The target is a tail protein from a viral metagenome, possibly one domain of it: MGTTLNLQTGASNADGQVNAAAFDNSSTTIVLGRLAGGGAYTLFALFDPVNVPNGATIDSAYLSLYSVSIYTNTLLQKVAANAADDTAPPADAATVNGYARTTAKVDWDFANWSANTWYQSGDIKTVIQEIVNRGGWASGQALMILLDDDGTANNNLRAARSWDQAGNVLGPKLDITYSIPAARVWSAPIFF

The starting design, a 63-residue minibinder, is: QLPPQVLHDRVQLAFARGEYALAQGKPPGTPVPMEAVERFNEPGERERLEAAQRRIREYFAAQ

In silico complex, binder last:
Amino acid sequence: MGTTLNLQTGASNADGQVNAAAFDNSSTTIVLGRLAGGGAYTLFALFDPVNVPNGATIDSAYLSLYSVSIYTNTLLQKVAANAADDTAPPADAATVNGYARTTAKVDWDFANWSANTWYQSGDIKTVIQEIVNRGGWASGQALMILLDDDGTANNNLRAARSWDQAGNVLGPKLDITYSIPAARVWSAPIFF
Amino acid sequence: QLPPQVLHDRVQLAFARGEYALAQGKPPGTPVPMEAVERFNEPGERERLEAAQRRIREYFAAQ
């Protein structure tokens, strides 16, 4: 039976969006999708702390966003993480654009959204597994999820809520279920 | 051609006014959701939107 963490962004600077040189970590919404001129948004969401031990097996993980309105247009997105240990909150677009994405990526083609509703990605365990397997990863570090464009047609936007929305309870969520690999619990030095 | 930050400010203003939500597959004139109206009254939101409007105005004044 695994351990489940229910994480959420916890500060104004922990979530937001970038689009080319545009950076915004303080609006009550996070814009997703692609502008008419072709510029695509990336959502960033920093989860801190993430109490998953180094090398734990990630059994499942899910990113969830809270919708601002009804949306029926098509957005094609992919979930990755910053391939680093203990990511600090970003302060500009160049920092977010410069993050090395994990090799693992999981597509998220958005379904129709109703207003004021939580929507969950597919299982992103491969993304989380790559981070917790890093040599420098330690339990309690911060982990940044990045939601990048994956081929959205021009002029298709949606909005999700950020931490800055009143009440501070509608920012992105990350749910992780992990287990500790069965160690050789009888591998004490008494056996040869 | 608009700078990315000015364009983003315009996008955020449009979402605050409910324009993108209504335009995303809904006919013009669809009523603005109550949540979008309440956004103007949330603490700090008016200041954020006014700052975005000021940045846009300042950009065009400098042309």

The site is a patch of target strands and loops. The binder's first helix lies across target Ala22, Asp24, Val31, Tyr41 and Tyr71, while its third helix meets the loop from Ser26 to Thr28. All structures and binding changes here are computed, and none has been checked by measurement. Each step mutates the baseline, the best design so far.

Q: Is predicted binding preserved, improved or reduced following Gln12Trp/Glu45Leu?

A: Greatly reduced. Binder Gln12 hydrogen-bonds to target Gln17, Asp24 and Thr29, and binder Glu45 to target Thr28. The variant has no reliable bound structure. A bulky tryptophan probably fits this polar spot poorly, and a leucine side chain cannot hydrogen-bond, but their effects are not separated.

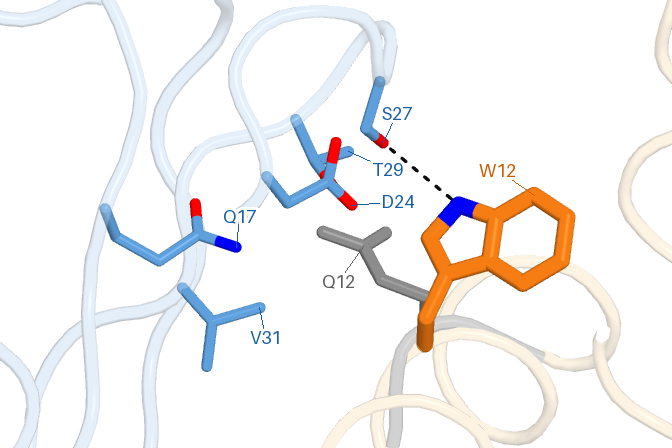
Gln12Trp, with the old side chain gray, the new one orange, and target residues including Gln17, Asp24 and Thr29 blue. Throughout, dashed lines are the polar contacts of just the one model drawn; some don't hold up in repeat predictions, and the text doesn't count them.

Q: Is Tyr20Met/Ala21Gly/Glu42Arg expected to weaken or strengthen binding?

A: Weaken it. Binder Glu42 hydrogen-bonds to target Gln165 and rests on Ala166; arginine instead bonds to the backbone of Asp164 and Gln165. Binder Arg48 also loses its salt bridge to target Asp164. Binder positions 20 and 21 make no lasting contact, although glycine may loosen their helix.

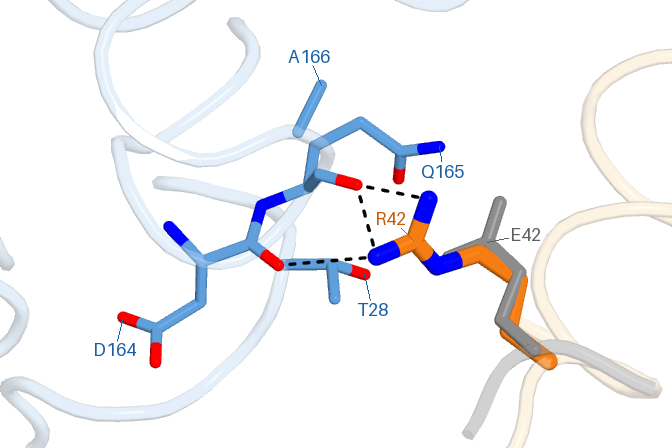
Glu42Arg beside target Asp164, Gln165 and Ala166.

Q: Up, down or flat: where does Pro4His/Leu7Lys/His8Asp send modelled binding?

A: Far down. Binder Pro4 lies against target Ala20 to Ala22, Leu7 touches target Leu35, and His8 hydrogen-bonds to target Asp24 and Tyr41. The variant cannot be placed with confidence. One plausible cause is that Asp8 removes the ring and brings a negative charge toward target Asp24.

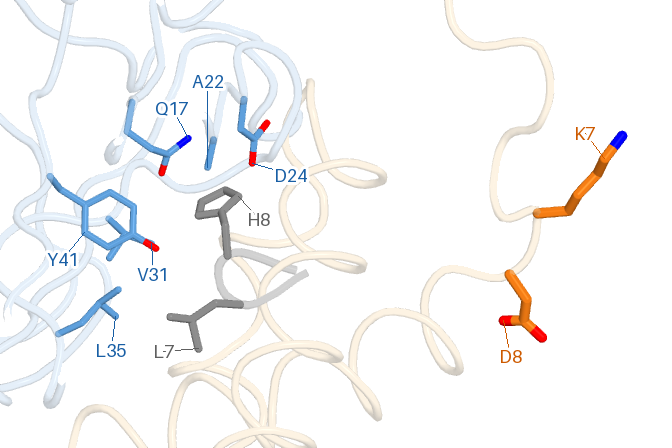
His8Asp and Leu7Lys laid onto the baseline pose, near target Asp24, Leu35 and Tyr41.

Q: Does Gln5Met/Arg48Gln retain less predicted affinity than the baseline?

A: Yes, much less. Binder Gln5 hydrogen-bonds to the backbone of target Phe23, while Arg48 bonds to the backbone of target Ser26 and pairs with Asp164. Methionine gives up a polar tip, and glutamine gives up charge and reach. With no dependable pose, this step cannot say which matters more.

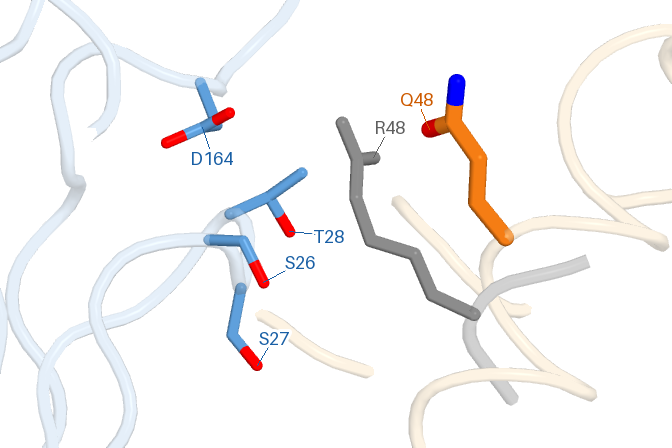
Arg48Gln laid onto the baseline pose, near target Ser26, Thr28 and Asp164.

Q: Hypothetically, would Arg48Gln alone make this binder better or worse?

A: Far worse, by prediction. This mutation is enough to leave the binding position uncertain. Arginine's long, positive side chain apparently suits the area around target Ser26, with its backbone oxygens and nearby acids, in a way the shorter, neutral glutamine does not.

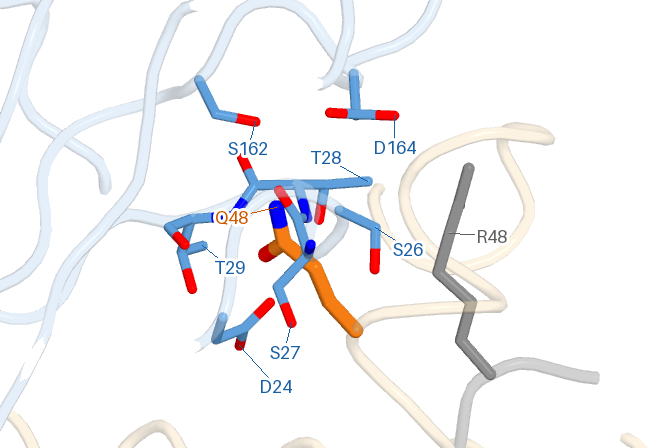
Arg48Gln laid onto the baseline pose, among target Asp24, Ser26, Ser27 and Asp164.

Q: Does Leu7Val/His8Asp/Phe15Tyr preserve, improve or reduce computed binding?

A: It reduces it sharply. Binder Phe15 nestles against target Val31, Tyr71, Leu157, Arg158 and Ala159, a largely nonpolar surface that may not accommodate tyrosine's hydroxyl. However, binder His8 is lost again and no trustworthy pose emerges, so tyrosine cannot be singled out.

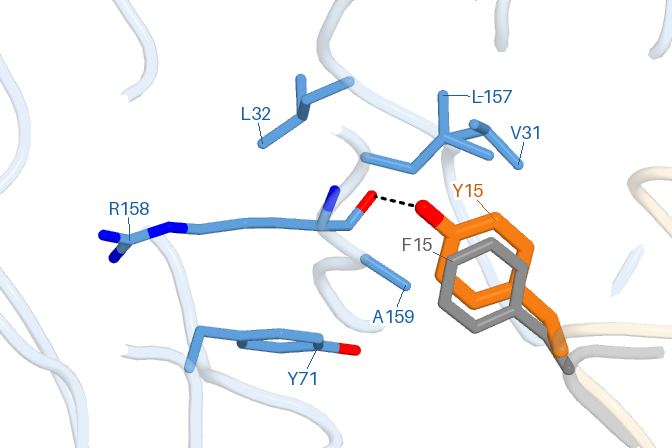
Phe15Tyr among target Val31, Tyr71, Leu157 and Ala159.

Q: Is predicted binding up, down or flat with Val11Thr/Tyr20Ile/Arg39Lys?

A: About flat, so the baseline stays. Threonine, similar in shape to valine, keeps the contact with target Val31, and binder position 20 remains off the interface. Lys39 gives up a hydrogen bond to target Thr28 but also avoids the like charge of target Arg161, perhaps an even trade. Binder Arg48 loses its bridge to target Asp164 while settling against Ser26, which suggests that this particular bridge is dispensable.

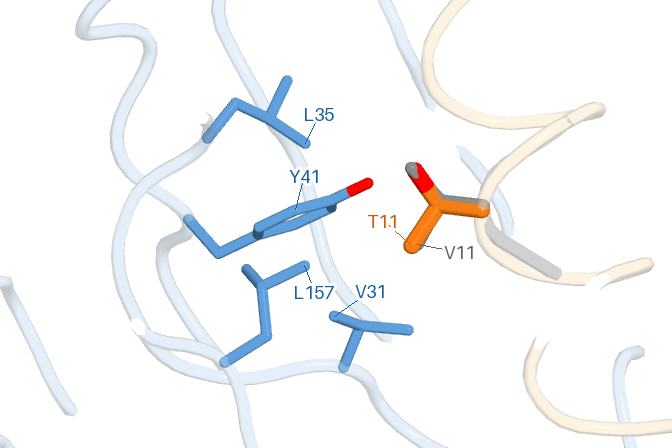
Val11Thr near target Val31, Leu35, Tyr41 and Leu157.

Q: Is Phe15Asp expected to hold less affinity than the baseline?

A: Yes, far less. The ring that covers target Val31, Tyr71 and Leu157 gives way to a short, charged group, and no convincing complex forms in the model. Aspartate likely leaves that surface unfilled and is costly to pull out of water.

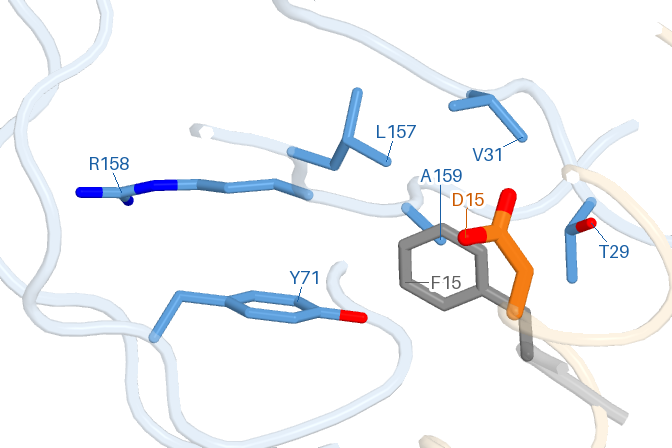
Phe15Asp laid onto the baseline pose, facing target Val31, Tyr71 and Leu157.

Q: Would Leu7Gln make modelled binding worse or better?

A: Better, and it enters the baseline. Leucine and glutamine both lean on target Leu35, so the contacts do not explain the gain. Glutamine may keep that packing while presenting a more polar tip to water.

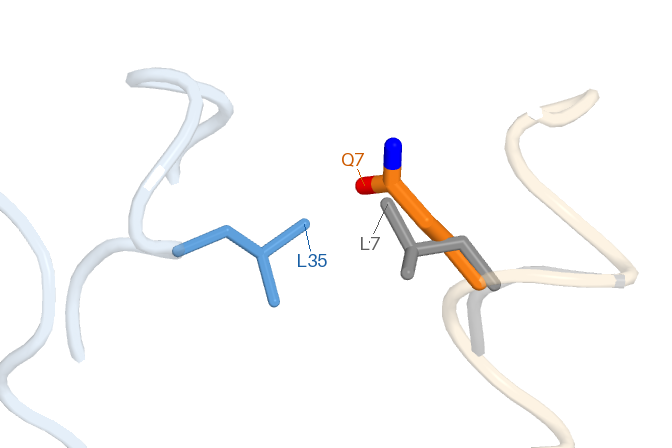
Leu7Gln beside target Leu35.

Q: Following Ala21Leu/Ala36Asp, is predicted binding preserved, improved or reduced?

A: Improved, and both mutations carry forward. Neither position touches the target steadily, before or after. Elsewhere, binder His8 gains a hydrogen bond to target Gln17, and binder Leu22 meets target Ser69. The effect seems indirect, perhaps a shift in how the first helix sits.

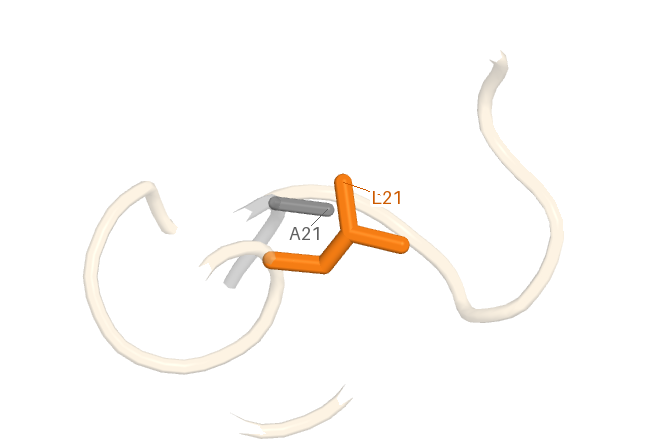
Ala21Leu, with no target residue near enough to draw.

Q: Does Gln5Glu/His8Glu/Glu42Met weaken or strengthen computed binding?

A: It weakens it severely. In this baseline, binder Gln5 only grazes target Ala22 and Phe23, and Glu42 rests on target Ala166, whereas His8 bonds to target Gln17, Asp24 and Tyr41. The variant's placement is unresolved. An acid facing target Asp24 is again a suspect, though position 8 does not change alone.

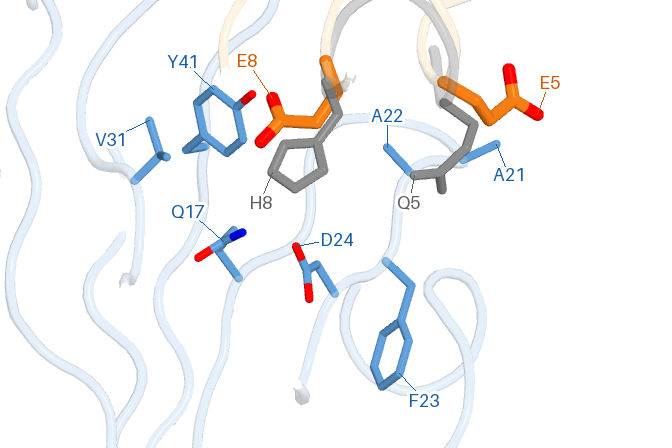
His8Glu and Gln5Glu laid onto the baseline pose, near target Gln17, Ala22, Asp24 and Tyr41.

Q: Up, down or flat: how does Pro4Ala/Lys26Leu/Glu45Gln affect expected binding?

A: Up, and all three join the baseline. Binder Ala4 keeps target Ala21 and Ala22 but leaves Ala20. Binder Gln45 stays against target Thr28 without the earlier hydrogen bond to its backbone, and loop position 26 has no regular contact. Binder His8 also loses its bond to target Gln17, so the contacts do not account for the improvement.

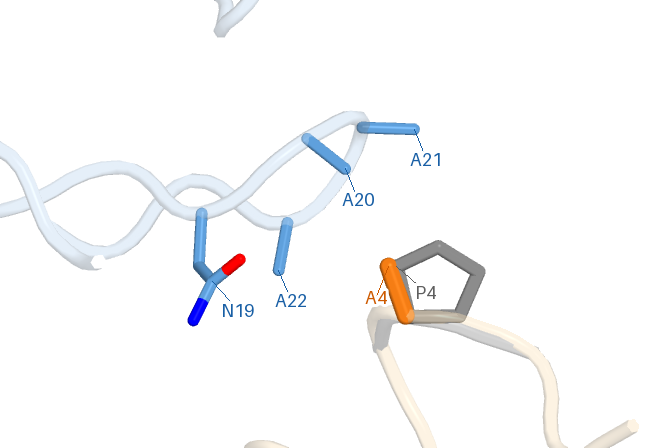
Pro4Ala beside target Asn19, Ala20, Ala21 and Ala22.

Q: Does Gln12Ser/Glu19Lys/Gln45Ile keep less modelled affinity than the baseline?

A: Yes, a great deal less. Binder Gln12 now hydrogen-bonds to target Ser27 and Thr29, Glu19 touches target Val68 and pairs with Arg161, and Gln45 meets target Thr28. The variant finds no clear pose. Serine may be too short, lysine would likely repel target Arg161, and isoleucine's part is unknown.

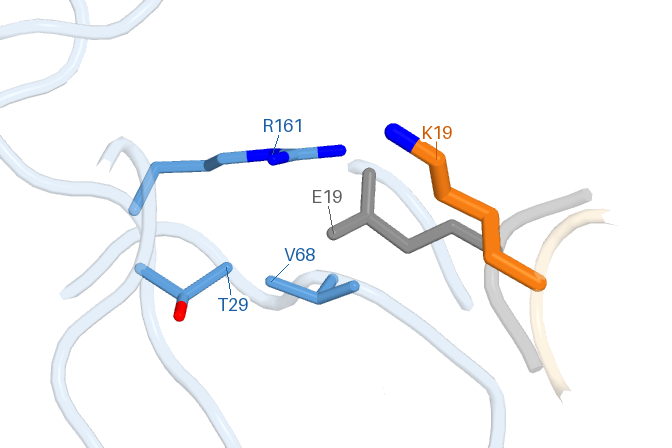
Glu19Lys laid onto the baseline pose, near target Thr29, Val68 and Arg161.

Q: Would the binder fare better or worse with Phe15Ile/Glu19Asp/Gln45Leu?

A: Much worse, the prediction says. Binder Ile15 touches only target Thr29, abandoning the patch that phenylalanine covers. Binder Asp19 keeps the salt bridge to target Arg161 but loses Val68, while Leu45 still meets target Thr28. Other losses include the bridge binder Arg48 now makes to target Asp24. The missing ring is the likeliest cause, though it is not isolated.

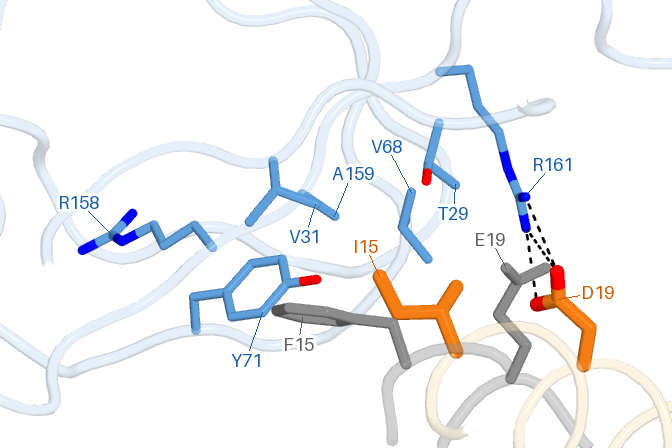
Phe15Ile and Glu19Asp among target Thr29, Val31, Val68, Tyr71 and Arg161.

Q: Is computed binding preserved, improved or reduced by Gln45His?

A: Reduced. Histidine keeps glutamine's contact with target Thr28, adds a hydrogen bond there and reaches Ser27. Meanwhile, binder Arg48 loses target Ser27 and its salt bridge to Asp24. The ring may be displacing a more valuable neighbour.

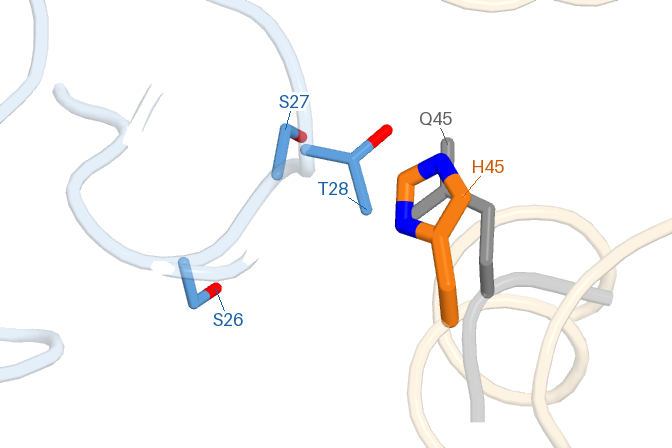
Gln45His beside target Ser26, Ser27 and Thr28.

The best design carries Pro4Ala/Leu7Gln/Ala21Leu/Lys26Leu/Ala36Asp/Glu45Gln. It has a confidently modelled interface and is predicted to bind far better than the start: QLPAQVQHDRVQLAFARGEYLLAQGLPPGTPVPMEDVERFNEPGQRERLEAAQRRIREYFAAQ

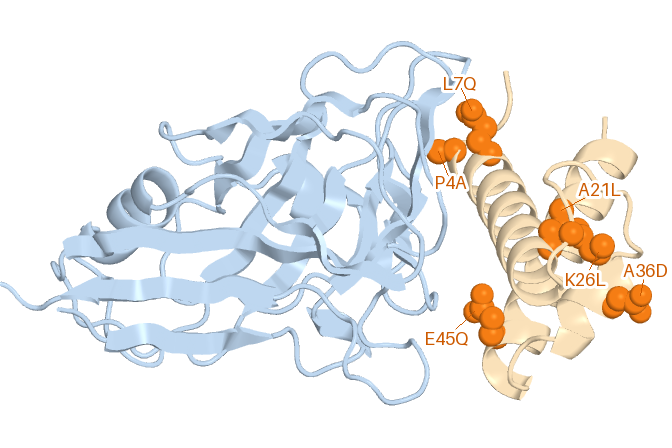
The final complex, with the target pale blue, the binder pale orange and the mutated side chains as orange spheres.

The predictions favor a first helix with phenylalanine at 15 against target Val31, Tyr71 and Leu157, and a third helix with arginine at 48 reaching target Asp24 and Ser26. Single mutations support both. Combined mutations suggest keeping binder His8 for target Asp24 and Tyr41, Gln12 for target Ser27 and Thr29, and Glu19 for target Val68 and Arg161.

Around these anchors, they favor glutamine at binder position 7 and accept alanine at 4, valine or threonine at 11, and glutamine at 45. They disfavor aspartate at 15, glutamine at 48 and histidine at 45, and, less certainly, any other replacement of the ring at 15, an acid at 8 or a positive charge at 19.